Researcher: The target is dUTP diphosphatase: MQREVPMKLSPGAIAPERAHPSDAGADLRALEDHVIDPGFLKLIDTGVALKIPVGCVGLVYARSSMGKIRVTLANGTGVIDSDYRGNIKVMLVNEGNDPFVITKAETKIAQLVIVPIILANFMTLDSKWDDTVRGTGGFGSTGQ

The starting binder is a nanobody, numbered sequentially along its chain: EVQLVESGGGLVQAGGSLRLSCVASGIDISSHQMAWYRQPPGNERDWVATIKDGITVYADSVKGRFTVSRDNAKNTLYLQMNSLEPEDTATYYCWDRDAFIWGQGTLVTVSS

A model of the two together, with the target as the first chain:
């Protein structure tokens, strides 16, 4: 299912795009050139702002090609709320032994997936929990 | 079959110049981040210079004296070394950061 997502681009920014029509992730590219020294991190502006639909979230994931060259997202997965109107930014860390060079409008620095979510209202339950086969088991307890 | 081969090393007097070449075969390096490293005798391998597209970055010890460049038509990376000093004596290595491939190295000796 495809939905239109309104987008605002800073001058020189590249719109998120899929390499193949059925890919889950759309590539994000850097707005500016950057050099990240070994062991350092930088917050990289993509120049892309989105009006993500209410009831959805934008998830910013690492690209597998970046892990191969020892560049990772410092925060794991970025979470872009539906009411966020600023530019999407990607926090990269260079775990390599030499500078990592990002070239504007060319280097793919992350990928974006938009996902429907439940906006949960958390409530305290004052009645008995339901019993399940899993119960309170976790961390490898489902092998029975 | 994929390899990086350095050449152009040799003996040179202090104050002199050399140009090193690194020829890639079995892989296209035109879009890759490439670097030069050097290993002085009895020491660890140190980063020297990096090039990706039109962006170059240099270690402080070589800024203003060394220039990294490449010729994509020849699939070749270069290091122009000017104003050489005895402390520049090392084996120089070509490094492809994207492919995780080293060259075999070429020895540069700078005599006083």
């Amino acid at each position: 299912m495809q939905r239109e997502v309104p987008m605002k681009l800073s001058p020189g920014a590249i719109a998120p795009e899929r390499a193949h029509p059925s890919d889950a992730g759309a590539d994000l590219r850097a707005l500016e050139d950057h050099v990240i020294d070994p062991g350092f991190l930088k917050l990289i502006d993509t120049g892309v702002a989105l009006k993500i639909p209410v009831g959805c979230v934008g998830l910013v994931y690492a690209r597998s090609s970046m892990g191969k060259i020892r560049v990772t997202l410092a925060n794991g997965t970025g979470v872009i709320d539906s009411d966020y109107r600023g530019n999407i930014k990607v926090m990269l860390v260079n775990e390599g032994n030499d500078p990592f060079v990002i070239t504007k409008a060319e280097t793919k620095i992350a990928q974006l997936v938009i996902v429907p979510i439940i906006l949960a209202n958390f409530m305290t339950l004052d009645s008995k929990w339901d019993d399940t086969v899993r119960g309170t088991g976790g961390f490898g307890s489902t092998g029975q | 079959e994929v390899q990086l081969v350095e050449s152009g090393g040799g003996l040179v007097q202090a104050g002199g110049s050399l140009r090193l070449s690194c020829v890639a075969s079995g892989i296209d390096i035109s879009s890759h981040q490439m670097a030069w490293y050097r290993q002085p005798p009895g020491n660890e391998r140190d980063w020297v210079a990096t090039i990706k597209d039109g962006i170059t970055v240099y270690a402080d010890s070589v800024k203003g004296r060394f220039t990294v460049s490449r010729d994509n038509a020849k699939n070749t990376l270069y290091l122009q070394m000017n104003s050489l000093e005895p402390e520049d004596t090392a084996t120089y290595y070509c490094w492809d950061r994207d492919a995780f491939i080293w060259g075999q190295g070429t020895l540069v000796t700078v005599s006083s």

Where does it sit?

Modeller: On target residues Asp98 to Thr103, with Glu106, Thr107, Asp33 and Val35 nearby and helical Lys68 and Ile69 to one side. Structures and effects alike come from computed predictions of the interface, not measurements.

Researcher: Which way does affinity move with phenylalanine in place of the binder's Asp98?

Modeller: Downward, by prediction. This CDR3 aspartate only grazes target Lys68, and the variant has no reliable docking pose. The starting design remains the parent, meaning the best so far.

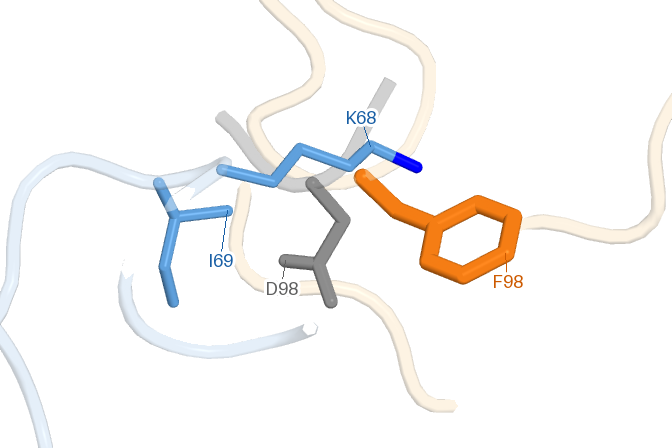
Phenylalanine in place of binder Asp98, overlaid on the parent's pose near target Lys68 and Ile69, with the old side chain gray, the new orange and the target blue. The close-ups each come from a single predicted structure, whose polar contacts are dashed; the text goes by what most predictions agree on, which may be fewer bonds.

Researcher: Would tryptophan in place of binder Gln33, plus tyrosine in place of Asp53, bind less well?

Modeller: Yes, less well in the prediction, with no convincing pose. Gln33, in CDR1, hydrogen-bonds to the backbone of target Pro99 and Val101, while Asp53, in CDR2, bonds to target Thr103. Either substitution could be responsible.

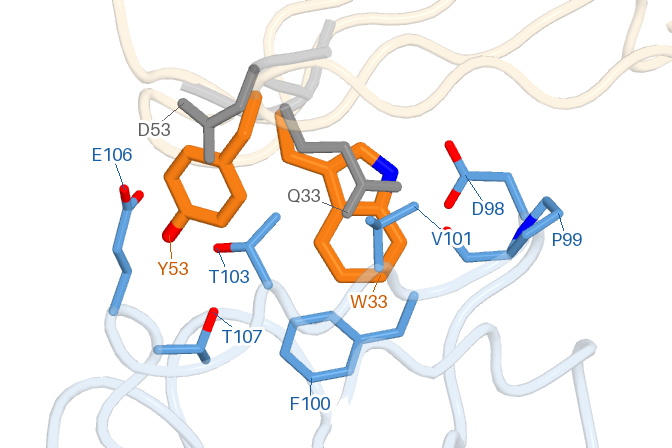
Tryptophan at 33 and tyrosine at 53, overlaid near target Pro99, Val101, Thr103 and Glu106.

Researcher: With asparagine in place of both Gln33 and Arg97, is the binder stronger or weaker?

Modeller: Predicted weaker, and its placement is uncertain. Arg97, in CDR3, forms a salt bridge with target Asp98 and rests against target Phe100. Asparagine is uncharged and shorter than either original residue, so both positions may lose their reach.

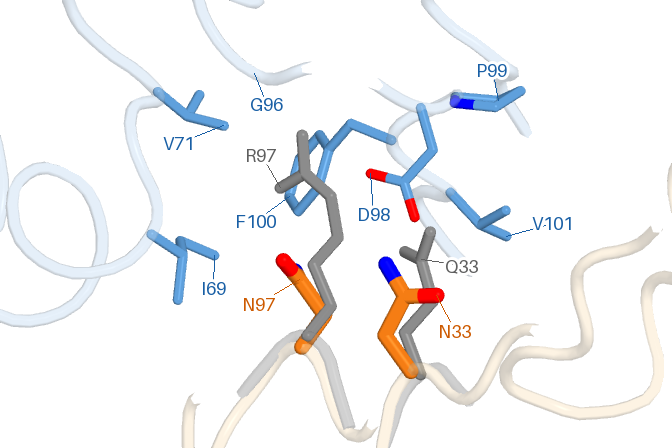
Asparagines at 33 and 97, overlaid near target Asp98 to Val101.

Researcher: Is a variant with just phenylalanine in place of binder Arg97 worse?

Modeller: Yes, it is computed to be worse, without a settled pose. A ring could pack but cannot pair with target Asp98, which suggests the charge matters.

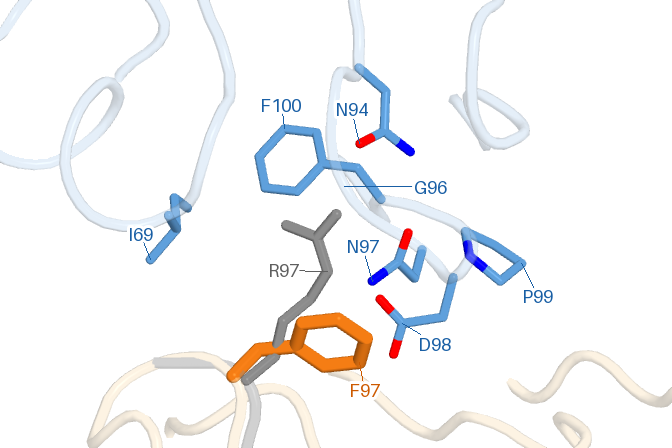
Phenylalanine at 97, overlaid near target Ile69, Asp98 and Phe100.

Researcher: Is the interaction reinforced by tyrosine in place of binder Asp53 alone?

Modeller: Yes, greatly, in the prediction. Aspartate put a negative charge near target Glu106. Tyrosine hydrogen-bonds to that glutamate and packs against it and target Thr103, which binder Lys52 now contacts too. Replacing repulsion with packing probably explains the gain, and points to Trp33 as the earlier pair's problem. This becomes the parent.

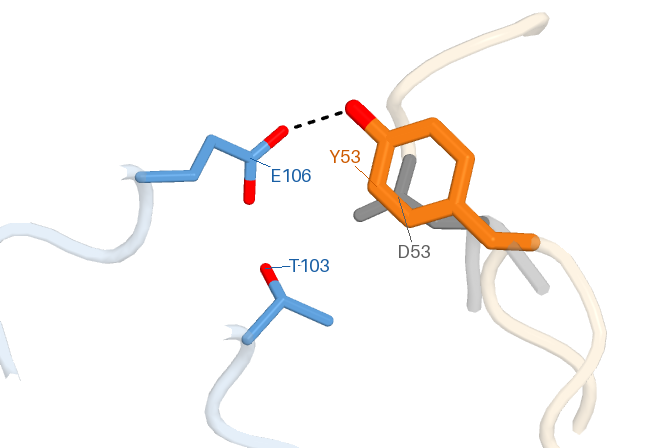
Tyrosine in place of Asp53, beside target Thr103 and Glu106.

Researcher: On this parent, where does affinity go with phenylalanine in place of binder Asp98?

Modeller: The prediction is sharply downward, with no dependable pose. The aspartate has no lasting target contact here, so contacts don't explain it.

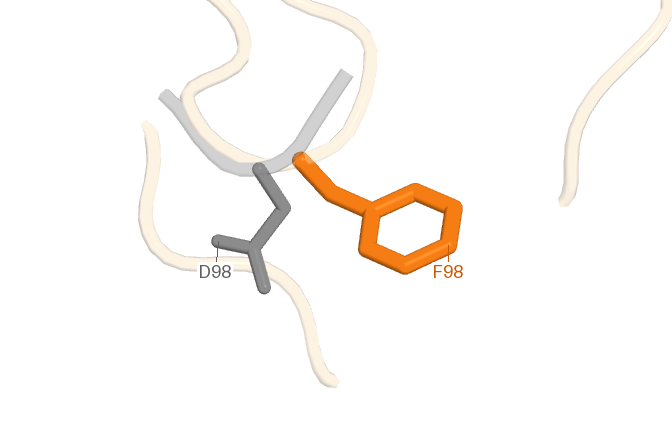
Phenylalanine at 98, overlaid on the parent's pose, with no target residue close enough to draw.

Researcher: Would tyrosine in place of binder Gln33 bind less well?

Modeller: Yes, much less well as modelled, and it finds no clear position. Glutamine's slim amide reaches the backbone of target Pro99 and Val101, and a bulky ring probably cannot reproduce that fit.

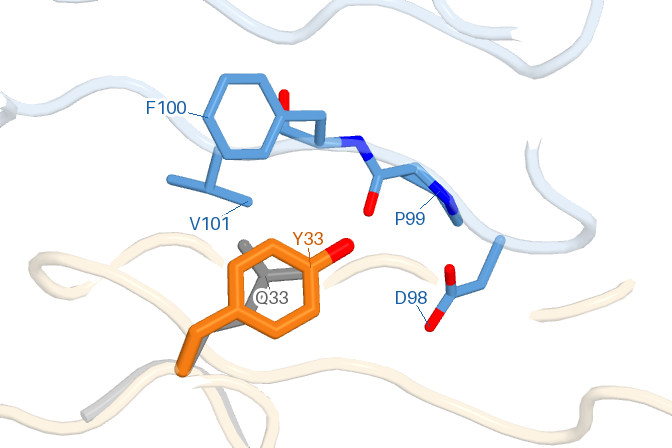
Tyrosine at 33, overlaid near target Asp98 to Val101.

Researcher: Stronger or weaker with asparagine in place of binder Ile55 and leucine in place of Val57?

Modeller: Far weaker, by prediction, with the pose in doubt. These CDR2 residues lie against target Val101 and Pro99 respectively. Added polarity at 55 or added bulk at 57 could spoil that hydrophobic contact.

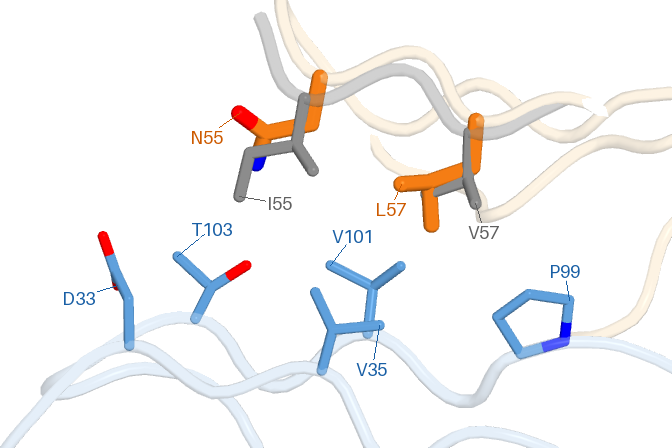
Asparagine at 55 and leucine at 57, near target Val35, Pro99 and Val101.

Researcher: Is arginine in place of binder Thr50 worse?

Modeller: Yes, it is predicted to be far worse and has no reliable pose. This small CDR2 residue only brushes target Asp98, Pro99 and Val101. Despite the nearby negative charge, there may be no room for arginine.

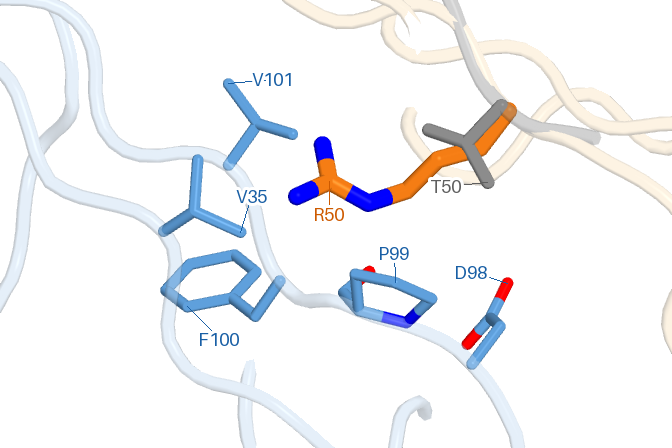
Arginine at 50, overlaid near target Asp98, Pro99 and Val101.

Researcher: Do asparagine in place of binder Gln33 and tyrosine in place of Lys52 reinforce the interaction?

Modeller: No, they are expected to undermine it badly, leaving the docking unresolved. Lys52, in CDR2, forms a salt bridge with target Glu106 and hydrogen-bonds to target Thr107 and the Val101 backbone. Gln33's backbone bonds are also at stake, so neither substitution can be singled out.

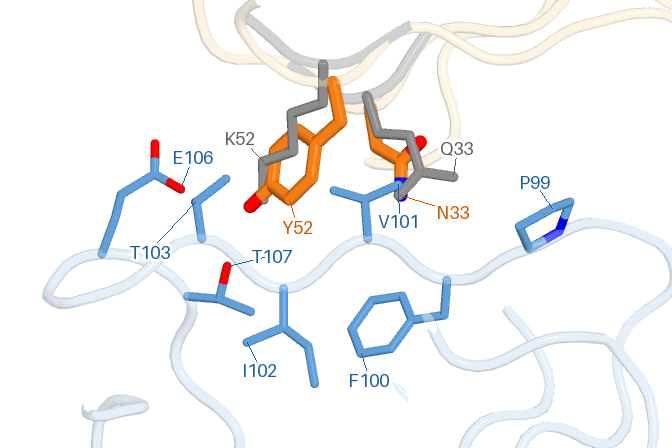
Asparagine at 33 and tyrosine at 52, overlaid near target Val101, Glu106 and Thr107.

Researcher: Which way does affinity move with phenylalanine in place of both Tyr53 and Trp95 in the binder?

Modeller: Steeply downward in the model, with no trustworthy pose. Phenylalanine lacks the hydroxyl that bonds to target Glu106, while Trp95, in CDR3, only skims target Asp98. This variant cannot separate their effects.

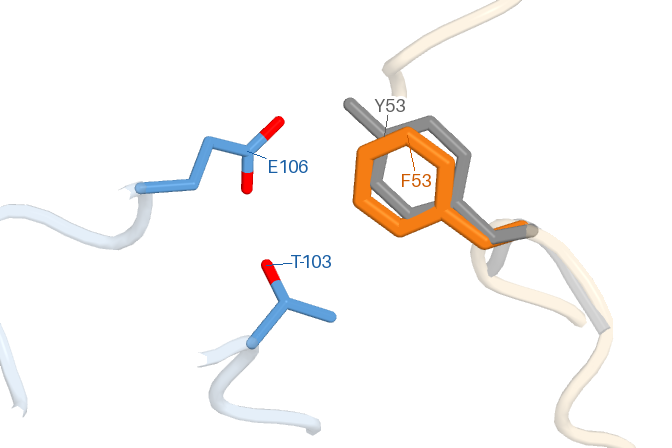
Phenylalanine in place of Tyr53, overlaid near target Thr103 and Glu106.

Researcher: Would histidine in place of binder Lys52, with phenylalanine in place of Tyr53, bind less well?

Modeller: No, it is predicted to bind better. His52 gives up lysine's salt bridge but stays against target Val101 and hydrogen-bonds to target Thr103. Phe53 still covers target Thr103 and Glu106. Binder Gln33 gains contact with target Phe100, and binder Ile55 with target Thr103. Closer packing may outweigh the lost bonds, and the pair carries forward as the parent.

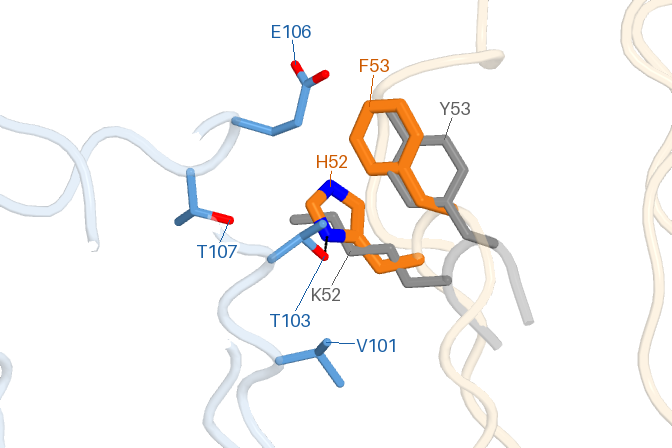
Histidine at 52 and phenylalanine at 53, beside target Val101, Thr103, Glu106 and Thr107.

Researcher: Does valine in place of binder Phe53 make it stronger or weaker?

Modeller: Much weaker, the model predicts. Valine touches target Thr103 but loses Glu106, apparently being too short. A new bond from binder Arg97 to the target Pro99 backbone does not compensate.

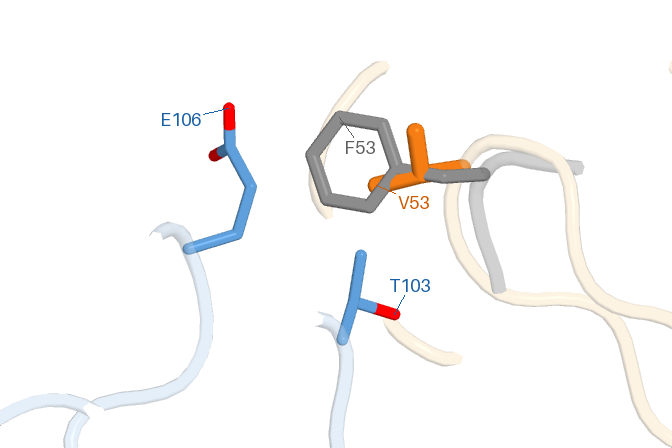
Valine at 53, beside target Thr103 and Glu106.

Researcher: Is lysine in place of binder Trp95 worse?

Modeller: No, it is computed to be better and becomes the parent. Tryptophan grazed target Asp98 and lysine has no steady target contact, so the benefit may be indirect. Binder Phe100, in CDR3, gains contact with target Ile69. Binder Arg97 bonds to the target Pro99 backbone, which Gln33 releases, and lets go of target Asn94 and Phe100.

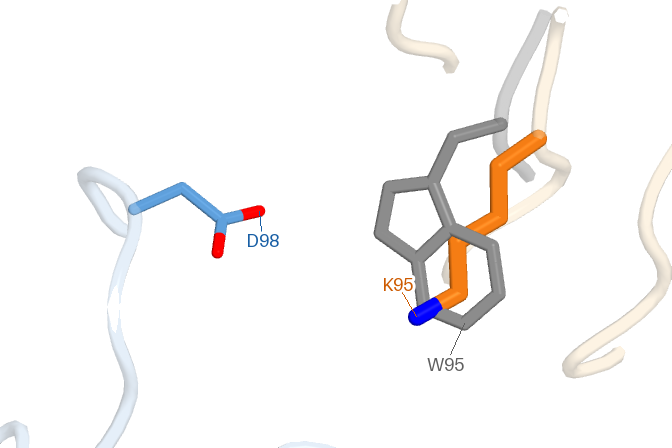
Lysine at 95, near target Asp98.

Researcher: Does tyrosine in place of binder Phe53 reinforce the interaction?

Modeller: No, the prediction leaves it about as it is, so Phe53 stays. Both rings pack on target Thr103 and Glu106, and the restored hydrogen bond to Glu106 seems to add little.

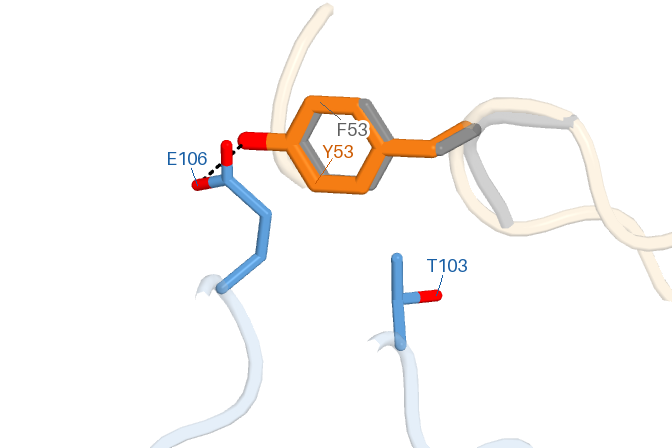
Tyrosine in place of Phe53, beside target Thr103 and Glu106.

Researcher: Where does affinity go with serine in place of binder Phe53 and tyrosine in place of binder Phe100?

Modeller: A long way down, by prediction. Serine hydrogen-bonds to target Glu106 but no longer packs against it, while Tyr100 keeps the contacts with target Lys68 and Ile69. The valine result makes the missing ring the likelier cause, though this pair cannot prove it.

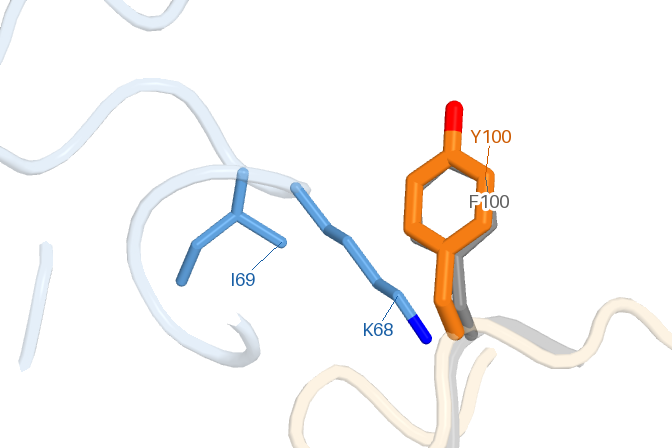
Tyrosine at binder position 100, beside target Lys68 and Ile69.

Researcher: Would tryptophan in place of binder Gln33, with alanine in place of binder Phe100, bind less well?

Modeller: Yes, far less well as modelled, with no credible pose. Tryptophan may crowd the spot where glutamine bonds to the target Val101 backbone, and alanine removes the ring lying against target Lys68 and Ile69. Either could contribute.

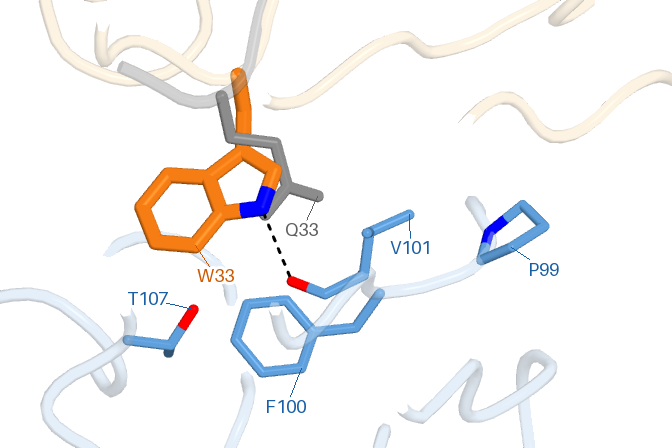
Tryptophan at 33, overlaid near target Pro99, Phe100, Val101 and Thr107.

Researcher: Which design is best overall?

Modeller: The one with His52, Phe53 and Lys95, which has a confidently modelled interface and is predicted to bind far better than the start: EVQLVESGGGLVQAGGSLRLSCVASGIDISSHQMAWYRQPPGNERDWVATIHFGITVYADSVKGRFTVSRDNAKNTLYLQMNSLEPEDTATYYCKDRDAFIWGQGTLVTVSS

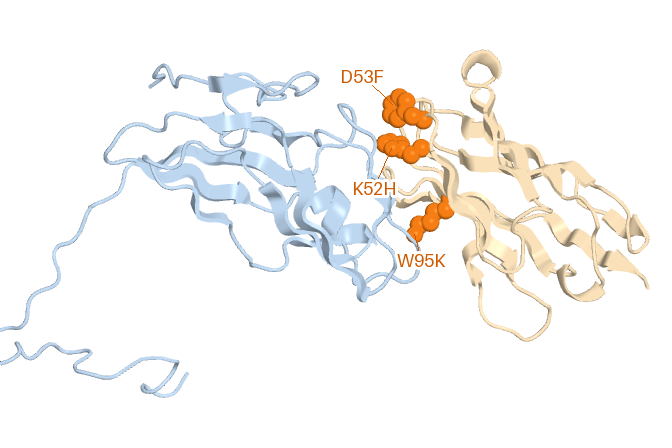
The final complex, with the target pale blue, the binder pale orange and side chains that differ from the start as orange spheres.

Researcher: What does this target want from a binder?

Modeller: The predictions favor an aromatic ring at binder position 53, phenylalanine or tyrosine, across target Thr103 and Glu106. They favor glutamine at 33 for the target Val101 backbone and arginine at 97 for target Asp98. Histidine at 52 does well alongside Phe53, as does lysine at 95.

The best model also keeps hydrophobic binder residues Ile55 and Val57 over target Val101, Val35 and Pro99, and binder Phe100 against target Lys68 and Ile69. Its framework Tyr37 and Trp47, never varied, meet target Asp98.

The predictions argue against an acidic or small side chain at binder position 53, a ring at 33 or 97, arginine at 50 and phenylalanine at 98.